User: A glutamate sits beside a patch of leucines on my target, a phage tail assembly protein from an Anaerolineales bacterium.

Target: MHQEYEFQLPCGFYDELGQLHQFGRMRLATALDEMESLTNAQQQGNLNLLPALLLSRVITQLGPFAGVDGYMLQQLYAADVAYLSDLYLRLNSPENLQLQTTCPQCQVSYQVEVISR

Starting antibody Fv: VH: DVQLQESGPSLVKPSQTLSLTCSVTGDSIFLDIYSWIRKFPGNRLEYMGYVFFSGNTYYNPSLKSRISITRDTSKNQYYLDLNSVTTEDTATYYCANVITMYWGQGTLVTVSA VL: DIVLTQSPATLSVTPGNSVSLSCRASQSISDDLHWYQQKSHESPRLLIKYASTRESGIPSRFRGRGRGTRFRLSINSVETEDFGMYFCQQDYGTTWTFGGGTKLEIK

This is the structural model for those sequences.
């Protein structure tokens, strides 16, 4: 729950029943996600796969699907891929992870910094 | 078209910290990974380490106690700090994009008393 | 660490002749071997990625081959602009390493 963020695709995609899907969920990436995705892209001899490999690890829901693979990502509109890429960068940047947090007991807001190491 | 430019002092005294900046300009690509590489006199090249967009880093074990690679996404800059330098750290220092395999122009740093 | 051994250290050639540069890895690295050229006062330039794929804009006289532990860079009909240093580099392991280089010089 703390690690997932809802999103809405600009365009979305249609399923086999003709229904439009625009909503999904993305979690934060771990160091393991990044290192294993880099290694996977290197082993495949194509570092251009890295964005798709990373997104496929961190998108936990896309429409009716409980995950995505690289083939699904390649079928999305360019605007949707750009949106997902920007969302990944915003969520996983140390500067963009400074979140205002409200204390549940006293409702006092304070900033939480994510340490980049 | 992404361009990389290294900057920092050209002369550093032994025992001090060598600090360099890699400035990235142009259209950034998704999920960039940046590295620092140095070339010693005598043409030996060494990967020093790399940093993911997330800030996660990998350092060459030979440097792990002395090296720090950090970034500032608001300025699109990547930083190298190398502590406790000796004359053996004299080299040309490059930053490079790991995905495109393109290098900056390099900056010569001399460590001498 | 994965050690890359380049040979020869220096290769003298008359322009127009062909040469072959060797890079040997201390363990199998599949095809995760890249070749760079570096001329005096320039940054390294990627020539070949993944053992055999020429980078965009690299002349066809440059060809790479190999897999596993043995890799070669061939330059057919060497031109005067080709003289300089050549490095192989691997990114198969977690610590990425370079070979010691081969200097290509005019005979």
């Amino acid at each position: 729950m703390h690690q997932e963020y809802e999103f809405q695709l600009p365009c979305g995609f249609y399923d086999e029943l003709g229904q439009l899907h625009q909503f999904g969920r993305m979690r934060l990436a771990t160091a393991l996600d990044e290192m294993e995705s880099l290694t996977n892209a290197q082993q495949q001899g194509n570092l251009n796969l890295l964005p798709a490999l990373l997104l496929s690890r961190v998108i936990t829901q896309l429409g009716p699907f409980a995950g995505v693979d690289g083939y699904m990502l390649q079928q999305l509109y360019a605007a949707d891929v750009a949106y997902l890429s920007d969302l990944y960068l915003r969520l996983n940047s140390p500067e963009n992870l400074q979140l205002q947090t409200t204390c549940p007991q006293c409702q006092v807001s304070y900033q939480v910094e994510v340490i980049s190491r | 078209d992404v361009q990389l430019q290294e900057s920092g002092p050209s002369l550093v005294k032994p025992s001090q910290t060598l600090s360099l900046t890699c400035s990235v300009t142009g259209d950034s690509i998704f999920l960039d990974i940046y590295s620092w590489i140095r070339k010693f006199p005598g043409n030996r090249l060494e990967y020093m380490g790399y940093v993911f967009f997330s800030g996660n880093t990998y350092y060459n074990p030979s440097l792990k106690s002395r090296i720090s690679i950090t970034r500032d996404t608001s300025k699109n800059q990547y930083y190298l700090d190398l502590n406790s330098v000796t004359t053996e750290d004299t080299a040309t220092y490059y930053c490079a994009n790991v995905i495109t395999m393109y290098w900056g122009q390099g900056t010569l740093v001399t460590v001498s008393a | 660490d994965i050690v890359l051994t380049q040979s020869p250290a220096t290769l003298s050639v008359t322009p127009g002749n062909s040469v072959s540069l060797s890079c040997r890895a201390s363990q199998s690295i599949s095809d995760d071997l890249h070749w760079y050229q570096q001329k005096s006062h320039e940054s390294p330039r990627l020539l070949i990625k993944y053992a055999s794929t020429r980078e965009s804009g690299i002349p066809s006289r440059f060809r790479g081959r190999g897999r596993g532990t043995r890799f070669r860079l061939s330059i057919n009909s060497v031109e005067t602009e080709d003289f300089g240093m050549y490095f192989c580099q691997q990114d198969y392991g977690t610590t990425w390493t370079f070979g010691g280089g081969t200097k290509l010089e005019i005979k």

How should I read the swaps?

Model: Both the structures and the outcomes, judged at the interface, are computed rather than measured. Numbering is sequential along each chain, and each mutant is compared with the parent, the best design so far.

User: What does heavy-chain p.Thr57Glu + p.Ile99Leu do?

Model: Thr57 has no steady target contact, while Ile99 in CDR-H3 rests against target Leu47 and Leu50. The pair is predicted to be harmful. No reliable pose emerges, so contacts cannot explain why.

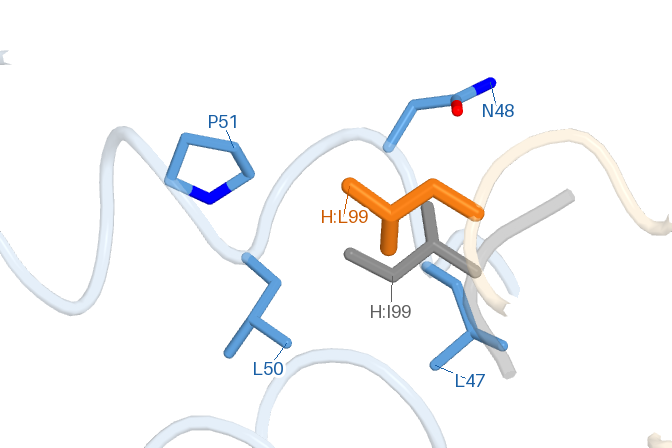
Heavy-chain p.Ile99Leu near target Leu47 and Leu50, with the old side chain gray, the new orange and target residues blue. Only one of the repeated predictions is pictured each time, with dashes for its possible hydrogen bonds; the text goes by what most predictions agree on, which may be fewer bonds.

User: And heavy-chain p.Ile99Asp alone?

Model: This replaces the same leucine-facing isoleucine, and the mutant is predicted to bind worse. Its placement is uncertain, but a carboxylate probably suits those hydrophobic neighbours poorly.

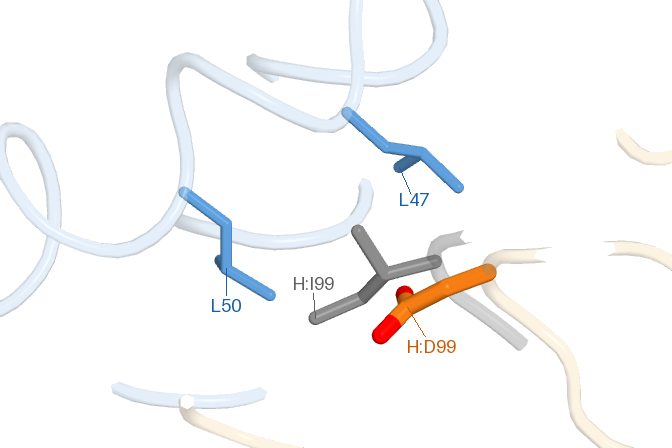
Heavy-chain p.Ile99Asp beside target Leu47 and Leu50.

User: What about heavy-chain p.Val98Asn?

Model: Val98 only grazes target Leu47. The swap is predicted to be harmless, and the parent stays. Asparagine also grazes Leu47, suggesting a peripheral position, though some contacts shift elsewhere.

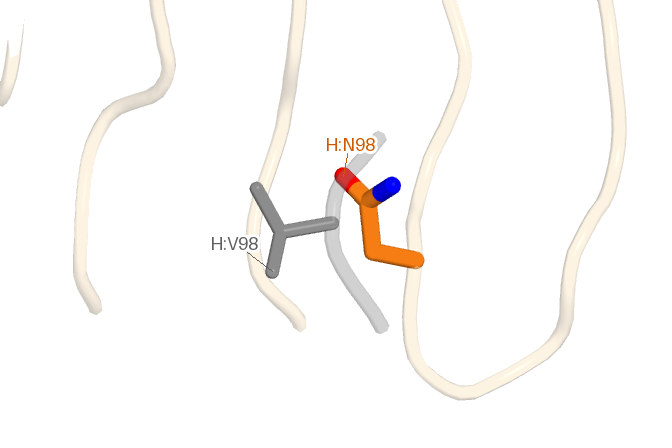
Heavy-chain p.Val98Asn, with no target residue close enough to draw.

User: Heavy-chain p.Leu31Phe + p.Gly55Ile + p.Asn56Pro?

Model: Leu31 in CDR-H1 nestles against target Pro51, Tyr88 and Leu89. Gly55 has no steady contact, and Asn56 touches target Ala31 and hydrogen-bonds to Glu34. This mutant is predicted to bind worse, with no dependable pose. Crowding or the loss of a hydrogen-bond donor could be responsible.

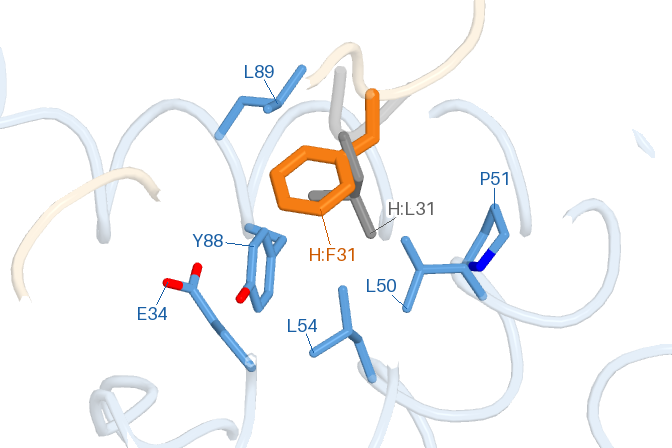
Heavy-chain p.Leu31Phe laid onto the parent's pose, near target Pro51, Tyr88 and Leu89.

User: What happens with heavy-chain p.Phe53Ala?

Model: Phe53 in CDR-H2 leans on target Leu89 and Ser93. The mutant is predicted to bind far better and becomes the parent. Alanine only brushes Leu89, so the ring may have been obstructing the loop's fit.

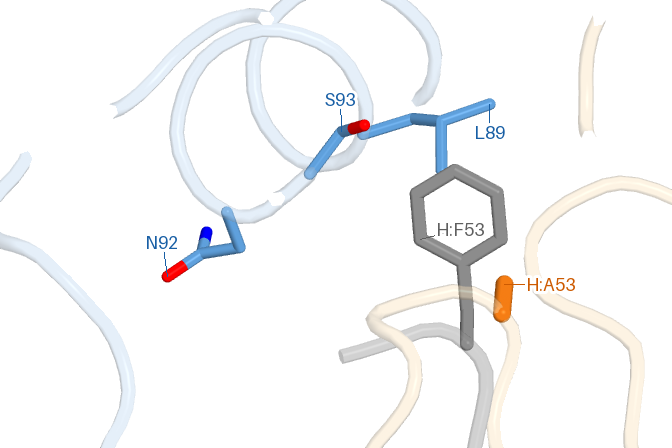
Heavy-chain p.Phe53Ala near target Leu89, Asn92 and Ser93.

User: Heavy-chain p.Phe52Tyr + light-chain p.Tyr50His?

Model: Phe52 covers target Glu34, Met35 and Leu38, and Tyr50 touches target Gly45. Together the swaps are predicted to be very harmful. Those contacts persist, and histidine adds a hydrogen bond to Gly45's backbone, so contacts leave the loss unexplained. Burying the new hydroxyl might be costly.

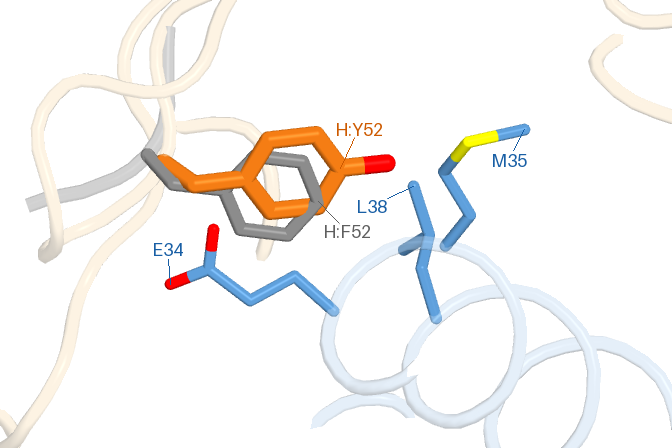
Heavy-chain p.Phe52Tyr against target Glu34, Met35 and Leu38.

User: Heavy-chain p.Ser54Tyr + p.Asn56Ser?

Model: Both old residues hydrogen-bond to target Glu34; Ser54 also touches target Asn92, and Asn56 target Ala31. The mutant is predicted to bind far worse and has no trustworthy pose. Tyrosine may be too bulky here, or serine too short to reach Glu34.

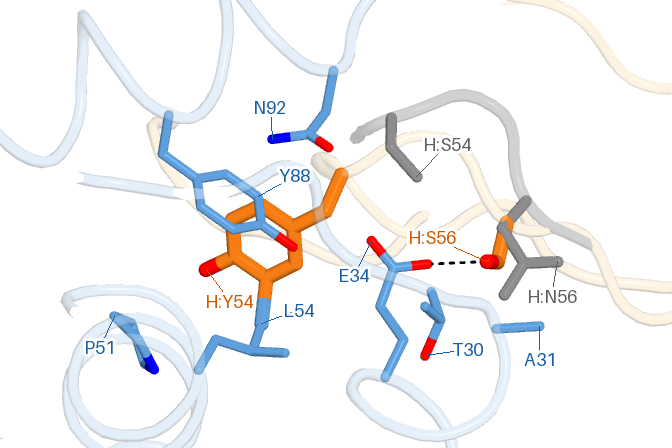
Heavy-chain p.Ser54Tyr + p.Asn56Ser around target Ala31, Glu34 and Asn92.

User: How about heavy-chain p.Thr57Ala + light-chain p.Asp91Met?

Model: Thr57 still lacks a steady contact, while Asp91 in CDR-L3 hydrogen-bonds to target Gln42 through backbone and side chain. The pair is predicted to be helpful and is carried forward. Methionine keeps only the backbone bond and Ala57 gains no contact, so the cause is unclear.

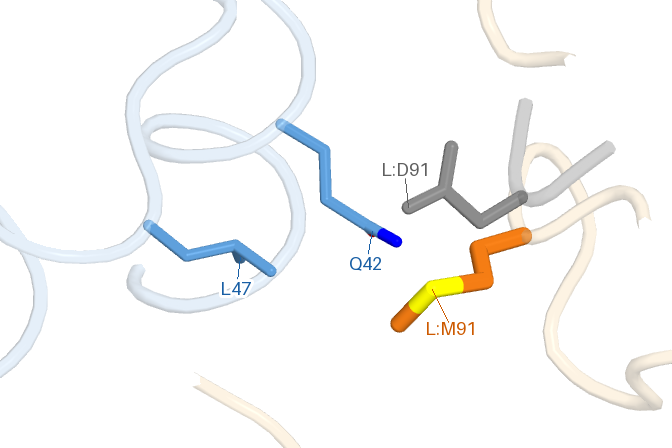
Light-chain p.Asp91Met near target Gln42 and Leu47.

User: Heavy-chain p.Ile33Val + p.Ser54Ala + light-chain p.Asp32Asn?

Model: Ile33 touches target Leu38 and Leu50, Ser54 hydrogen-bonds to target Glu34, and Asp32 grazes target Gln42. Predicted to bind better, this becomes the parent. Val33 just reaches Leu50, and Asn32 still grazes Gln42. Ala54 lies against target Glu34 and Asn92, bonding to Glu34 through its backbone, while heavy-chain Ala53 meets target Tyr88. A snugger CDR-H2 is plausible, but no swap is isolated.

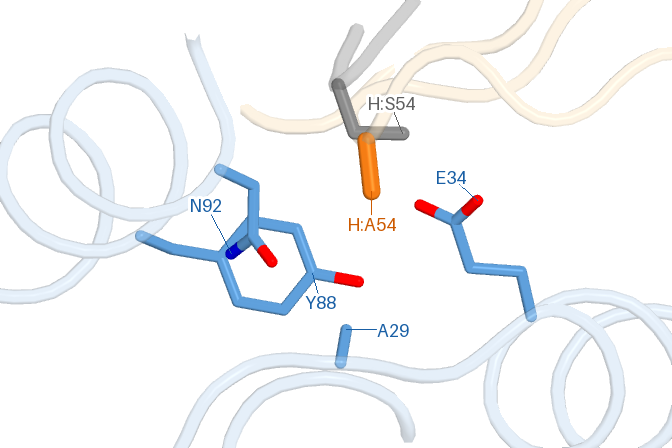
Heavy-chain p.Ser54Ala among target Glu34, Tyr88 and Asn92.

User: Heavy-chain p.Phe52Asn + light-chain p.Gly93His?

Model: Phe52 spans target Glu34, Met35 and Leu38, whereas Gly93 has no steady contact. The combination is predicted to be very harmful. With no reliable pose, lost hydrophobic cover is only a possible cause.

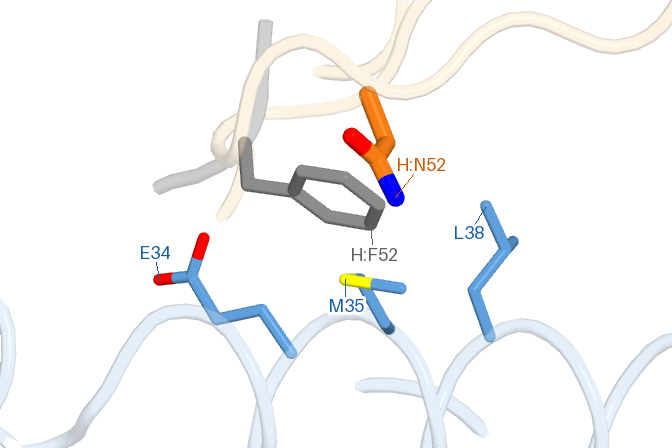
Heavy-chain p.Phe52Asn beside target Glu34, Met35 and Leu38.

User: What does heavy-chain p.Tyr58Phe do?

Model: Tyr58 rests on target Met35. The swap is predicted to be harmless, leaving the parent unchanged. Phenylalanine keeps that contact, so the hydroxyl seems dispensable.

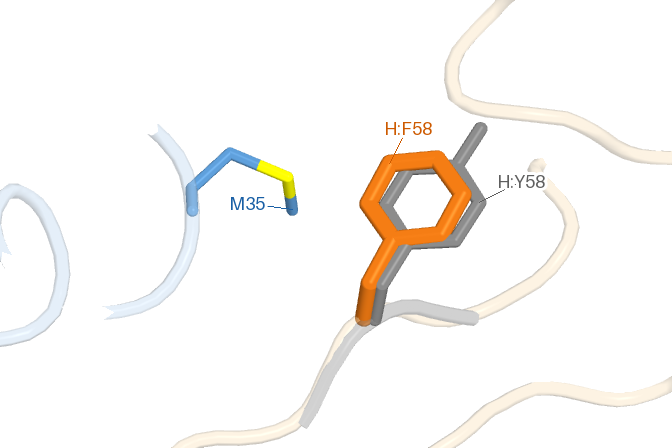
Heavy-chain p.Tyr58Phe beside target Met35.

User: Heavy-chain p.Ala53Val + p.Gly55Leu?

Model: Ala53 touches target Tyr88 and bonds through its backbone to target Glu34, which Gly55 skims. The mutant is predicted to bind far worse. Valine meets target Leu89 instead, Leu55 still only skims Glu34, and heavy-chain Ala54 stops packing against that glutamate. Added bulk probably displaces the loop.

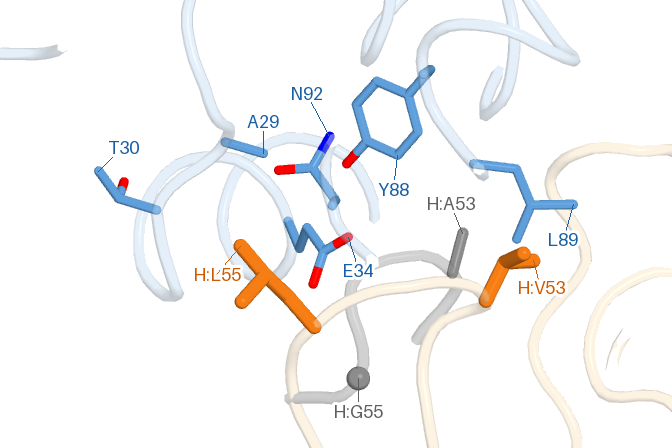
Heavy-chain p.Ala53Val + p.Gly55Leu near target Glu34, Tyr88 and Leu89.

User: Heavy-chain p.Asn56Arg + light-chain p.Tyr50Phe?

Model: Asn56 contacts target Ala31 and Glu34, and Tyr50 target Gly45. The pair is predicted to be harmless but is not kept. Arginine forms a salt bridge with Glu34 and bonds to target Thr30's backbone, while phenylalanine adds target Gln42 and Leu47. Heavy-chain Ala53 and Ala54 lose contacts, perhaps cancelling those gains.

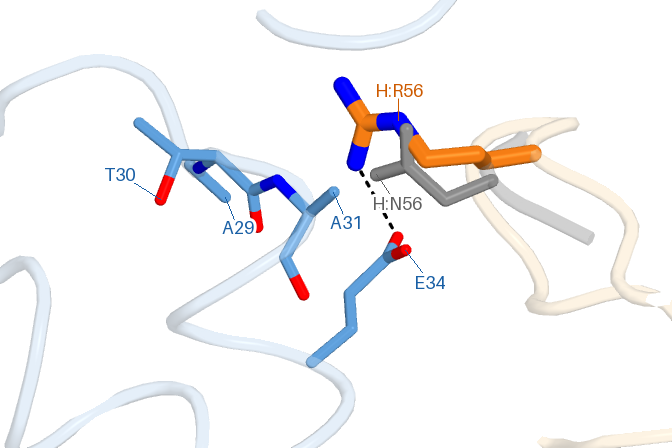
Heavy-chain p.Asn56Arg near target Thr30, Ala31 and Glu34.

User: And heavy-chain p.Tyr58Phe + p.Thr100Asp?

Model: Tyr58 touches target Met35, and Thr100 has no steady contact. This mutant is predicted to bind better and becomes the parent. Neither position changes partners, but heavy-chain Arg71 gains a hydrogen bond to target Asn92's backbone, and light-chain Asn32 one to target Gln42. Since p.Tyr58Phe alone is neutral, Asp100 probably helps indirectly, alone or with Phe58.

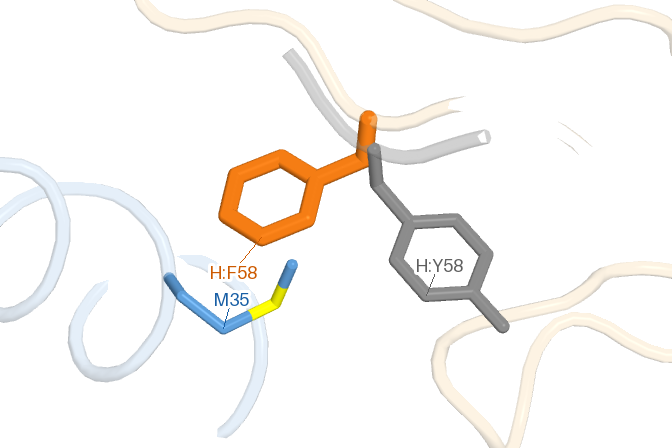
Heavy-chain p.Tyr58Phe next to target Met35.

User: Heavy-chain p.Phe52Leu + p.Ala54Asp?

Model: Phe52 covers target Glu34, Met35 and Leu38, while Ala54 fits among target Glu34, Tyr88 and Asn92. The swaps are predicted to be very harmful. Leucine reaches only Glu34, Asp54 puts a negative charge beside that glutamate, and heavy-chain Asn56 loses its bond to it. Repulsion and reduced packing may both contribute.

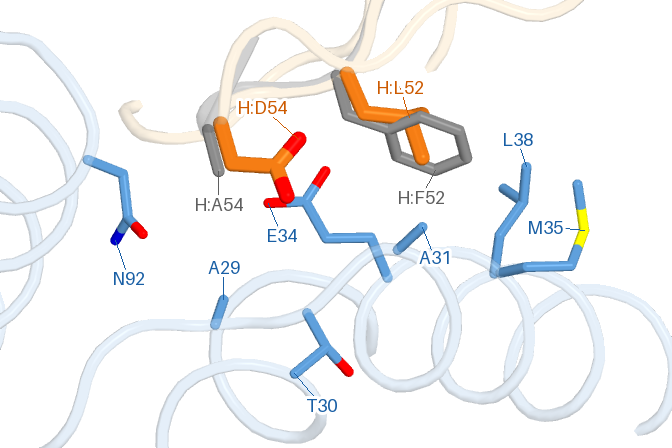
Heavy-chain p.Phe52Leu + p.Ala54Asp around target Glu34, Met35, Leu38 and Asn92.

User: What about heavy-chain p.Phe52Trp?

Model: This enlarges the ring on that same helical patch, and the mutant is predicted to bind far worse. Tryptophan keeps the same partners, but heavy-chain Phe30, Leu31 and Tyr50 lose target Ala82, Ser85 and Met35 respectively. The larger ring may push its neighbours away.

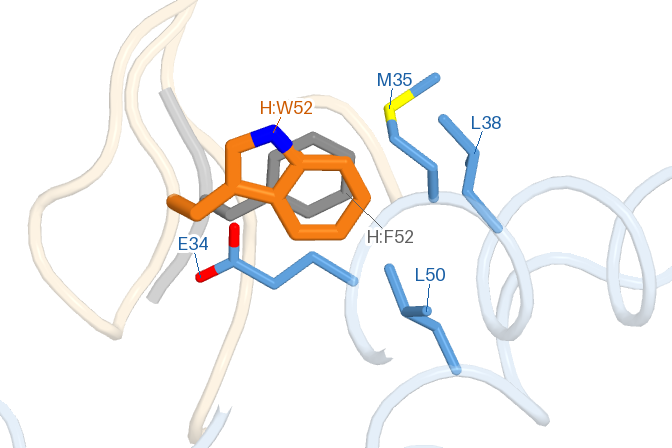
Heavy-chain p.Phe52Trp against target Glu34, Met35 and Leu38.

User: Heavy-chain p.Phe30Lys + light-chain p.Asn32Ala?

Model: Phe30 lies on target Ala82 and Ser85, and Asn32 hydrogen-bonds to target Gln42. The pair is predicted to be harmless, and the parent stays. Lysine merely brushes target Asn48 and Pro51, and alanine has no steady contact, so the old contacts appear expendable.

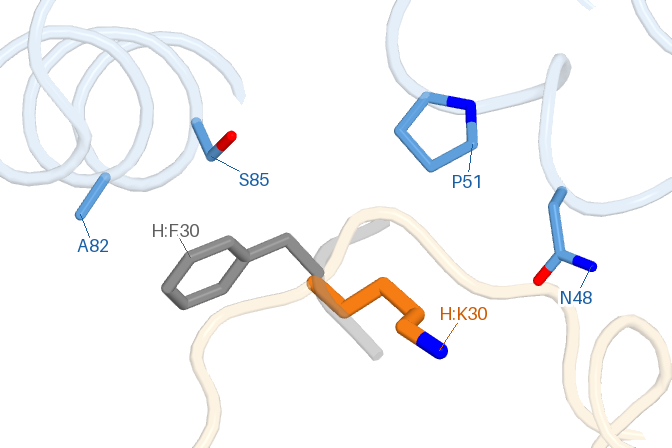
Heavy-chain p.Phe30Lys near target Asn48, Pro51, Ala82 and Ser85.

User: Which design is best overall?

Model: This one is predicted to bind far better than the start, with a confidently modelled interface: VH: DVQLQESGPSLVKPSQTLSLTCSVTGDSIFLDVYSWIRKFPGNRLEYMGYVFAAGNAFYNPSLKSRISITRDTSKNQYYLDLNSVTTEDTATYYCANVIDMYWGQGTLVTVSA VL: DIVLTQSPATLSVTPGNSVSLSCRASQSISDNLHWYQQKSHESPRLLIKYASTRESGIPSRFRGRGRGTRFRLSINSVETEDFGMYFCQQMYGTTWTFGGGTKLEIK

It carries heavy-chain p.Ile33Val + p.Phe53Ala + p.Ser54Ala + p.Thr57Ala + p.Tyr58Phe + p.Thr100Asp and light-chain p.Asp32Asn + p.Asp91Met.

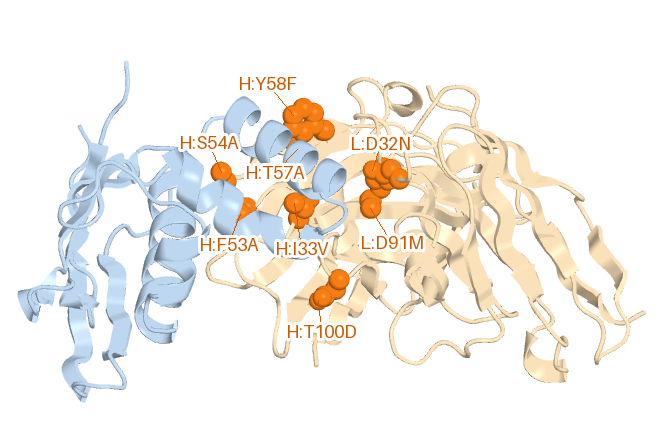
The final complex, with the target pale blue, the binder pale orange and changed side chains as orange spheres.

User: So what does this target want?

Model: The predictions favor a compact CDR-H2 against target Glu34, Met35 and Leu38. That means phenylalanine at heavy-chain 52, small residues at 53 to 55, and a hydrogen-bond donor for Glu34 at 56. Alanine at 53 is the clearest single gain.

The favored design also keeps hydrophobic heavy-chain Leu31 and Ile99 on the leucine-rich surface around target Pro51, with light-chain hydrogen bonds to target Gln42, some apparently dispensable.

The predictions disfavor tryptophan at heavy-chain 52 and aspartate at 99. Less certainly, because the swaps come in combinations, they disfavor the other replacements tried at 52, added bulk at 54 and 55, and negative charge beside target Glu34.